# Editing a minibinder against a Spirochaetaceae flavodoxin/nitric oxide synthase

The target is a flavodoxin/nitric oxide synthase from Spirochaetaceae, possibly a single domain of it.

Target sequence: MNICVLFFGAARHAKMLEISKSLAKGLESQGGHTVQIINGDTETEKKLSMFHYIAVGAPSTGFFGGKIADNVTGFLQNGGMVSGKRCFAFTIKSGLRNLKTLQTLMKTMEREGMYLKVSNIIGSTEEAERIGAKLHVEQ

Starting binder sequence: QQQHHHRRRRRKRRRFMRLVEEFMEELQNGDEEELERLLQAIEKAAGDEDDEELAELARWNLERRRRQQ

Backbone model:
């Protein structure tokens, strides 16, 4: 399967990249997958139409958390046909309102028509790797 | 004695996190009875505010799935 881990770093680039790499490692450990990591803040020309499964990660923004950066929506709208694609939503554990942040990300993805069954708040690279190994990308 | 309390807390947290991981895996394939059993175990095992946040996420995902069916 062709899989994308699309992350947005904002002020948390290093952590989001580390988590995304570990998630990708977990996905690769399943066997038979090609996993590409895309930095949504800088690789704005990349298209998503070739991927069968898309993990989208975004950290909290705002003073009190619970928000995500506006460029997440823009990327998904301009990235190609994402409607109907199977996906996973994640954020990293950071202060307050991590659940609200994840809910906002999920609503954003669902507004673009993505098929979202599972999501998580990820606290460590070890957790990210275990999550990646257990994502059901073919069903 | 302080070390023993810290070790016991870490074991409980690891157990809680394994329950959440099982739930999130099961959520993808949709065995309703197993999801309810896991969610109740997760809610019972939640020990602090971080655990309660993950338990709330789990419940929210199950309720969301039910609305979509």
């Amino acid at each position: 399967m062709n899989i994308c881990v699309l992350f947005f770093g904002a002020a948390r680039h290093a952590k989001m990249l580390e988590i995304s790499k570990s998630l990708a490692k977990g996905l690769e450990s399943q066997g038979g997958h090609t996993v590409q990591i895309i930095n949504g803040d800088t690789e704005t020309e990349k298209k998503l139409s070739m991927f069968h499964y898309i993990a989208v990660g975004a950290p909290s923004t705002g003073f009190f958390g619970g928000k995500i950066a506006d460029n997440v929506t823009g990327f998904l709208q301009n990235g190609g046909m994402v409607s109907g694609k199977r996906c996973f939503a994640f954020t990293i554990k950071s202060g307050l309102r991590n659940l609200k942040t994840l809910q906002t990300l999920m609503k954003t993805m669902e507004r673009e028509g993505m098929y979202l069954k599972v999501s998580n708040i990820i606290g460590s690279t070890e957790e990210a790797e275990r999550i990646g190994a257990k994502l059901h990308v073919e069903q | 004695q302080q070390q023993h309390h810290h070790r016991r807390r870490r074991r409980k947290r690891r157990r809680f996190m394994r329950l959440v991981e099982e739930f999130m895996e099961e959520l993808q394939n949709g065995d309703e009875e197993e999801l309810e059993r896991l969610l109740q175990a997760i809610e019972k095992a939640a020990g602090d505010e971080d655990d309660e946040e993950l338990a709330e996420l789990a419940r929210w995902n199950l309720e969301r799935r039910r609305r979509q069916q």

Every structure and every effect on binding described here comes from computation, not from experiment.

1. What happens with Arg13→Met/Glu25→Arg in the binder's first helix? Arg13 sits near the target's like-charged Lys93, and Glu25 rests against the target's Lys134. The pair is predicted to weaken binding greatly, so the starting design remains the incumbent, the best so far. The variant cannot be placed reliably on the target. Arg25 may repel Lys134, outweighing any relief at position 13, but the two effects cannot be separated.

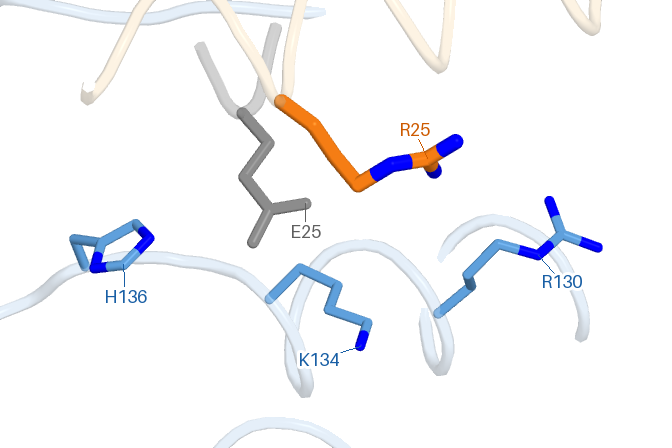
Glu25→Arg near the target's Arg130, Lys134 and His136, with the old side chain gray, the new one orange and target residues blue. These views use one predicted model apiece and draw its polar contacts as dashes; the description keeps to bonds found in a majority of the models.

2. How does Glu25→Asp fare on its own, shortening the acid that lies against the target's Lys134? It is predicted to weaken binding sharply, and the incumbent stays. No dependable bound structure emerges. The charge is unchanged, so shorter reach may matter in this version of the binder.

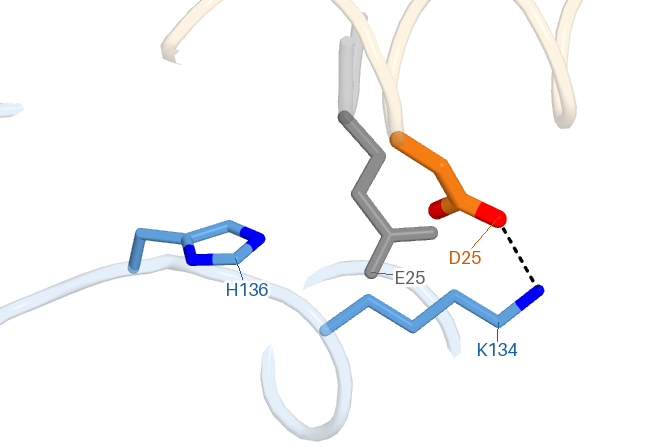
Glu25→Asp beside the target's Lys134 and His136.

3. What does Gln28→Thr/Leu57→Glu do? The binder's Gln28 touches the target's Val118, Leu135 and His136 and hydrogen-bonds to the backbone of Lys134 and His136. Leu57, in the binder's third helix, nestles among the target's Leu99, Leu102, Asn120 and Ile121. The edits are predicted to weaken binding severely and are dropped. The binding mode becomes uncertain. Threonine may be too short for those hydrogen bonds, and glutamate would bring charge into a largely hydrophobic patch; either could be responsible.

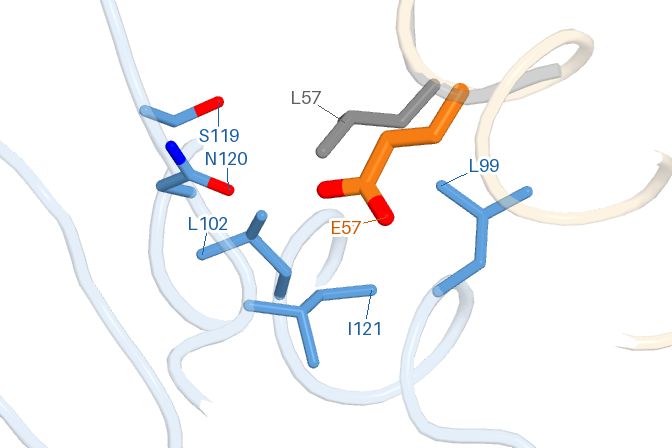
Leu57→Glu, overlaid on the earlier design's pose, among the target's Leu99, Leu102, Ser119, Asn120 and Ile121.

4. The binder's Glu56, in the third helix, leans on the target's Leu99. What follows from Glu56→Tyr? This round is predicted to weaken binding by a wide margin, leaving the incumbent in place. An aromatic ring might seem a good partner for leucine, but the variant has no trustworthy placement, and the original contact does not explain the loss.

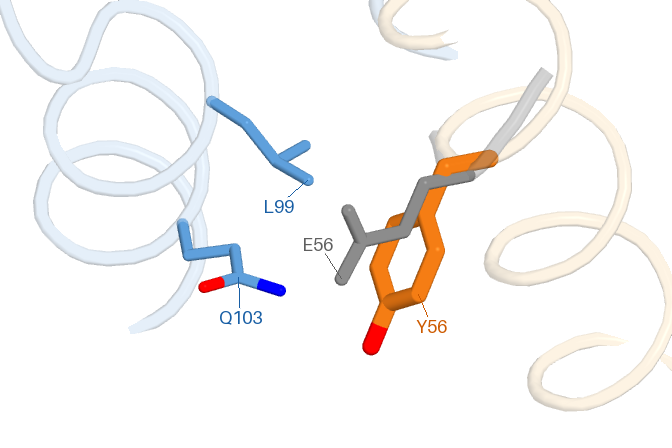
Glu56→Tyr near the target's Leu99 and Gln103.

5. What is the effect of Glu25→Ser/Trp60→Asn? The binder's Glu25 meets the target's Lys134, while Trp60, in the third helix, covers the target's Gln103 and Met106. Together the edits are predicted to weaken binding drastically, and neither is kept. The modelled complex is unreliable. Asparagine offers far less surface to the methionine, a plausible cost, though serine also removes a charge beside the lysine.

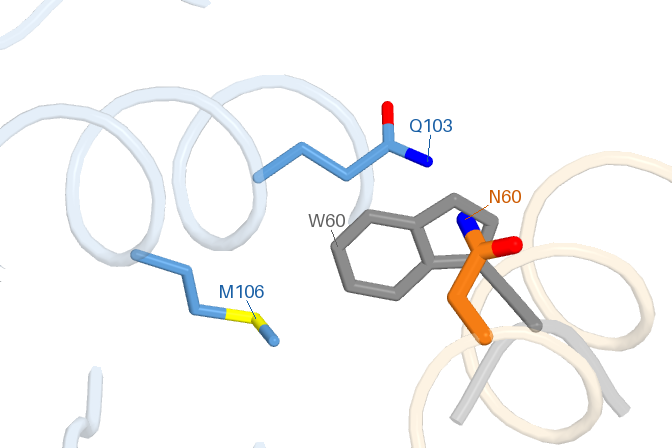
Trp60→Asn beside the target's Gln103 and Met106.

6. In the binder's first helix, Glu21 lies against the target's Arg130 and forms salt bridges with both Arg130 and Lys134. How does Glu21→Lys compare? It is predicted to weaken binding greatly and is discarded. No clear docking arrangement remains. Reversing the charge probably turns two attractions into repulsions on this basic stretch of target helix.

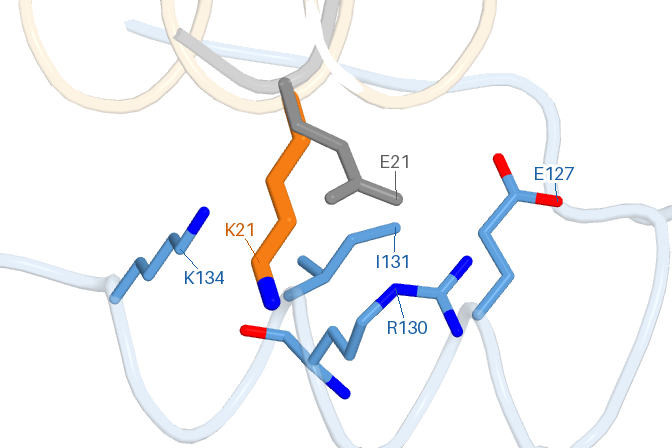
Glu21→Lys, overlaid on the earlier design's pose, near the target's Glu127, Arg130, Ile131 and Lys134.

7. What comes of Leu27→Ile, where the binder's first helix touches Val118 on a target strand? The swap is predicted to weaken binding sharply, so leucine stays. The variant's position on the target is unresolved. Isoleucine is similarly hydrophobic but branches closer to the backbone, which may suit the helix or the fit against valine less well. The contacts alone do not account for so large an effect.

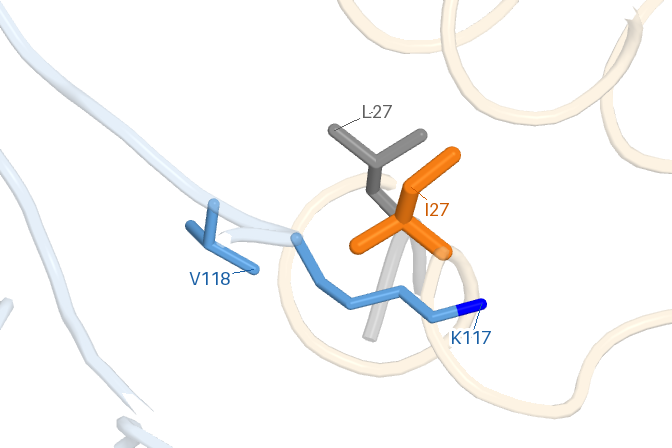
Leu27→Ile beside the target's Lys117 and Val118.

8. How does Asp50→Glu/Leu54→Phe fare in the binder's third helix? Asp50 rests on the target's Lys93 and forms a salt bridge with it, while Leu54 only grazes the target's Asn120 and Ile121. The pair is predicted to weaken binding, though less than the preceding edits, and is set aside. There is no reliable structure to inspect. The longer acid could misalign the salt bridge, or the ring could crowd the target.

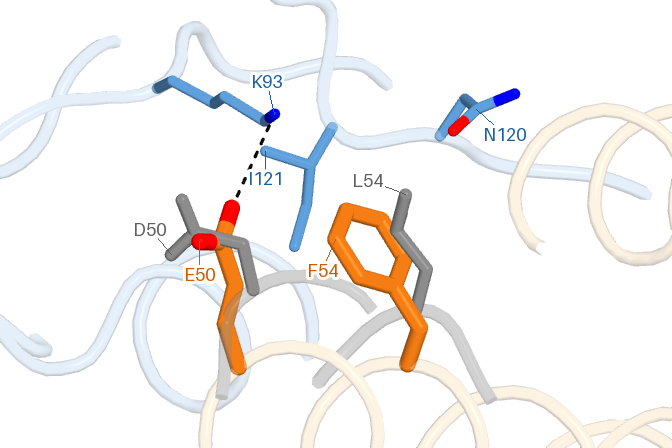
Leu54→Phe and Asp50→Glu near the target's Lys93, Asn120 and Ile121.

9. What about Asp50→Gln alone, replacing the binder's salt-bridge partner for the target's Lys93? This edit is predicted to weaken binding severely, and the incumbent holds. The variant settles into no convincing arrangement. A neutral amide cannot form the salt bridge, which is a likely cause, although the added length may also count.

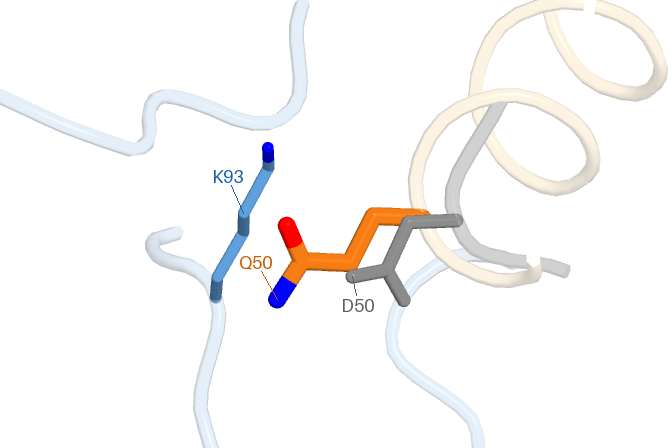
Asp50→Gln beside the target's Lys93.

10. The binder's Glu53 hydrogen-bonds to the target's Asn98 and to the backbone of Asn98 and Leu99, touching both residues and Ile121. What does Glu53→Tyr do? It is predicted to weaken binding and is not carried forward. Its new contacts cannot be read with confidence. A carboxylate can accept several hydrogen bonds at once, an arrangement that a bulky phenol probably cannot reproduce.

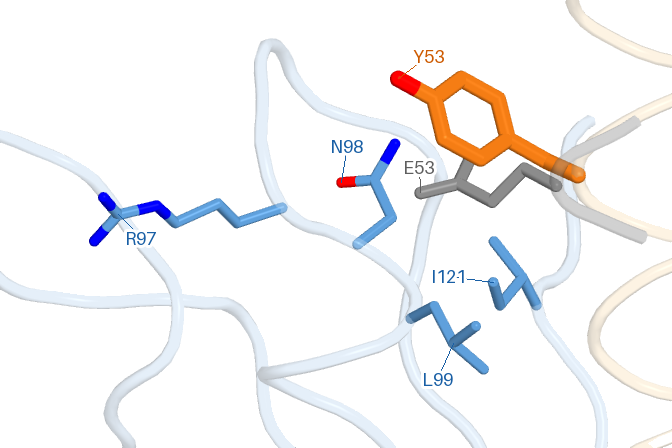
Glu53→Tyr among the target's Arg97, Asn98, Leu99 and Ile121.

11. What happens with Glu53→Asp/Arg64→His? The binder's Glu53 holds the hydrogen bonds around the target's Asn98. Arg64, further along the same helix, lies on the target's Met106, forms a salt bridge with Glu110 and hydrogen-bonds to the Leu116 backbone. The combination is predicted to weaken binding greatly, so the starting design is still the incumbent. The bound geometry is uncertain. Both replacements are shorter and histidine is mostly uncharged, so either site could lose its partners.

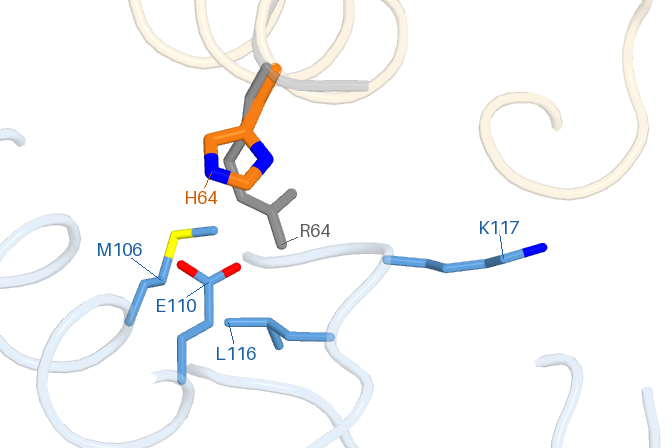
Arg64→His, overlaid on the earlier design's pose, near the target's Met106, Glu110, Leu116 and Lys117.

12. What is the effect of Leu54→Lys, at a binder position that just brushes the target's Asn120 and Ile121? It is predicted to strengthen binding greatly, and this variant becomes the incumbent. Lys54 hydrogen-bonds to Asn120 and the Ile121 backbone and forms a salt bridge with the target's Glu127. Its flexible chain and charged tip appear to satisfy polar groups that leucine could not use. Elsewhere, the binder's Met17 now touches Glu127, its Met24 reaches the target's Ile131, and its Arg13 is no longer close to the target's Lys93.

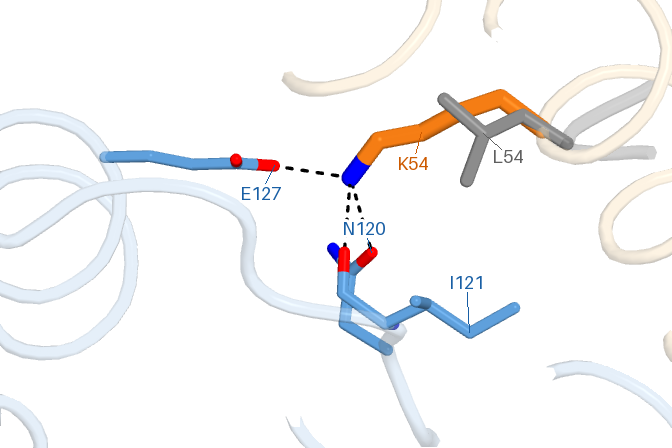
Leu54→Lys beside the target's Asn120, Ile121 and Glu127.

13. In the incumbent, the binder's Glu25 forms a salt bridge with the target's Lys134 and touches His136. How does Glu25→Asp fare here? It is predicted to leave binding essentially unchanged, and Glu25 is retained. Asp25 gives up the salt bridge but hydrogen-bonds to His136, perhaps an even trade. The same edit was costly in round 2, which suggests that an interface anchored by Lys54 tolerates it better.

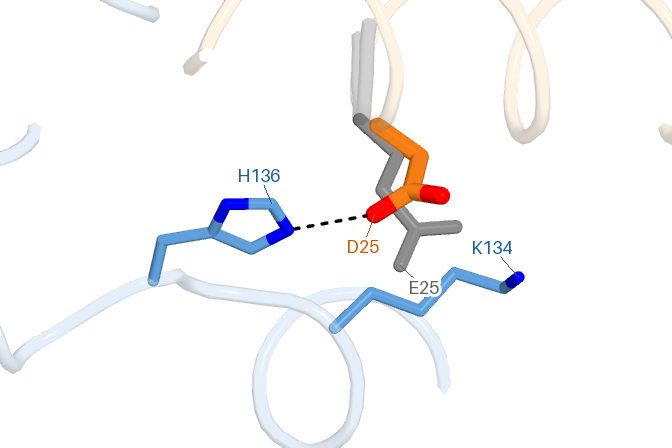
Glu25→Asp near the target's Lys134 and His136.

14. What follows from Glu53→Ala/Lys54→Arg? The binder's Glu53 now hydrogen-bonds to the target's Asn98, backbone included, and touches Ile121, while Lys54 engages the target's Asn120, Ile121 and Glu127. The pair is predicted to weaken binding drastically and is dropped. The complex can no longer be modelled with confidence. Alanine's side chain cannot hydrogen-bond, and arginine's broader tip may fit poorly despite keeping the charge, but neither edit is tested alone.

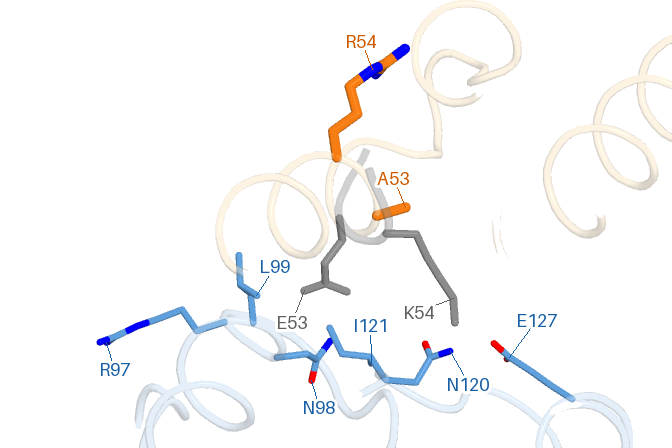
Glu53→Ala and Lys54→Arg, overlaid on the earlier design's pose, near the target's Arg97, Asn98, Leu99, Asn120, Ile121 and Glu127.

15. How does Glu53→Arg compare, at the binder position that bonds to the target's Asn98 and rests against Asn98 and Ile121? It is predicted to weaken binding, so the incumbent stands. Arg53 keeps a hydrogen bond to Asn98 but loses the backbone bond and the packing. Arginine's tip donates hydrogen bonds where glutamate's accepts them, so the site probably prefers an acceptor of the right length.

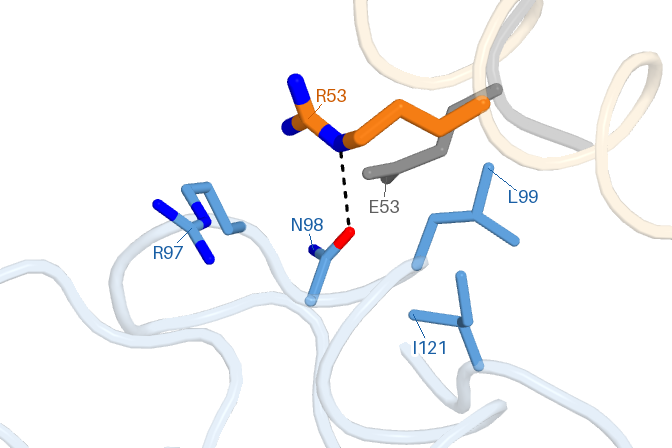
Glu53→Arg among the target's Arg97, Asn98, Leu99 and Ile121.

16. What does Asp51→Thr/Trp60→Tyr do? The binder's Asp51 has no persistent contact with the target, and Trp60 covers the target's Gln103 and Met106. The pair is predicted to strengthen binding and becomes the incumbent. Tyr60 covers the same two residues, Thr51 still makes no lasting contact, and the binder's Arg13 is back near the target's Lys93. A smaller ring evidently can serve here, but the contacts do not explain the gain or show which edit supplies it.

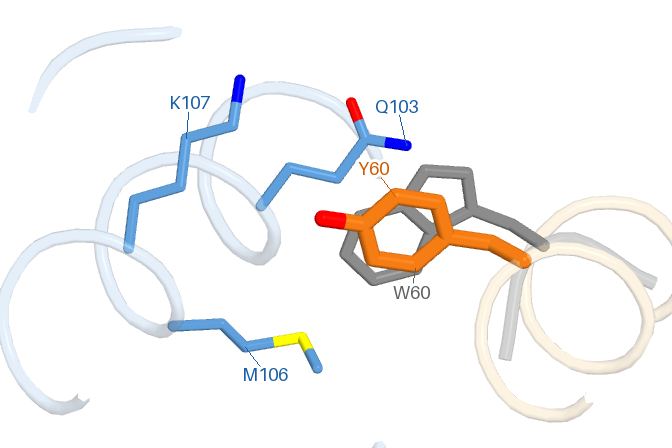
Trp60→Tyr beside the target's Gln103, Met106 and Lys107.

The best design overall carries Asp51→Thr/Leu54→Lys/Trp60→Tyr. It is predicted to bind far more strongly than the starting design, with a confidently modelled interface.

Final binder sequence: QQQHHHRRRRRKRRRFMRLVEEFMEELQNGDEEELERLLQAIEKAAGDEDTEEKAELARYNLERRRRQQ

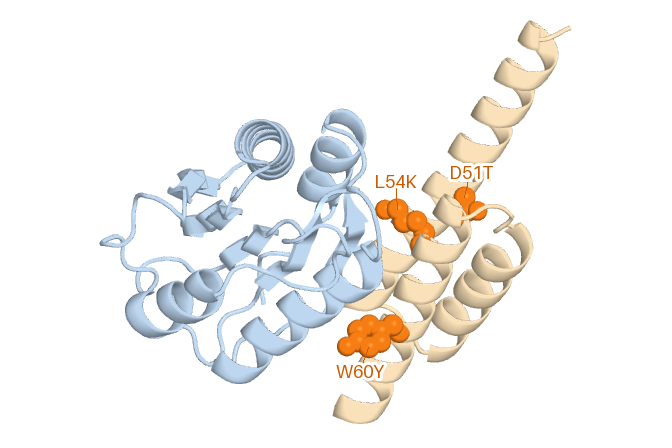
The final complex, with the target pale blue, the binder pale orange and the side chains that differ from the start as orange spheres.

The predictions favor a binder that combines hydrophobic contacts with precisely placed polar groups. In the binder's third helix, the clearest preference is lysine at 54, reaching the target's Asn120, Ile121 and Glu127. Aspartate at 50 suits the target's Lys93, and glutamate at 53 suits its Asn98. Leucine at 57, an aromatic ring at 60 and arginine at 64 complete that face, although their evidence comes from paired edits. In the first helix, the predictions favor acids at 21 and 25 facing the target's Arg130 and Lys134, and leucine at 27 against its Val118. The binder's Gln28 adds hydrogen bonds to the target's backbone in the model.

The predictions argue against reversing the charge at binder positions 21 or 53, neutralizing 50, or placing tyrosine at 53 or 56. Even conservative swaps call for care: isoleucine at 27 is costly in the starting design, and aspartate at 25 is tolerated only once Lys54 is present.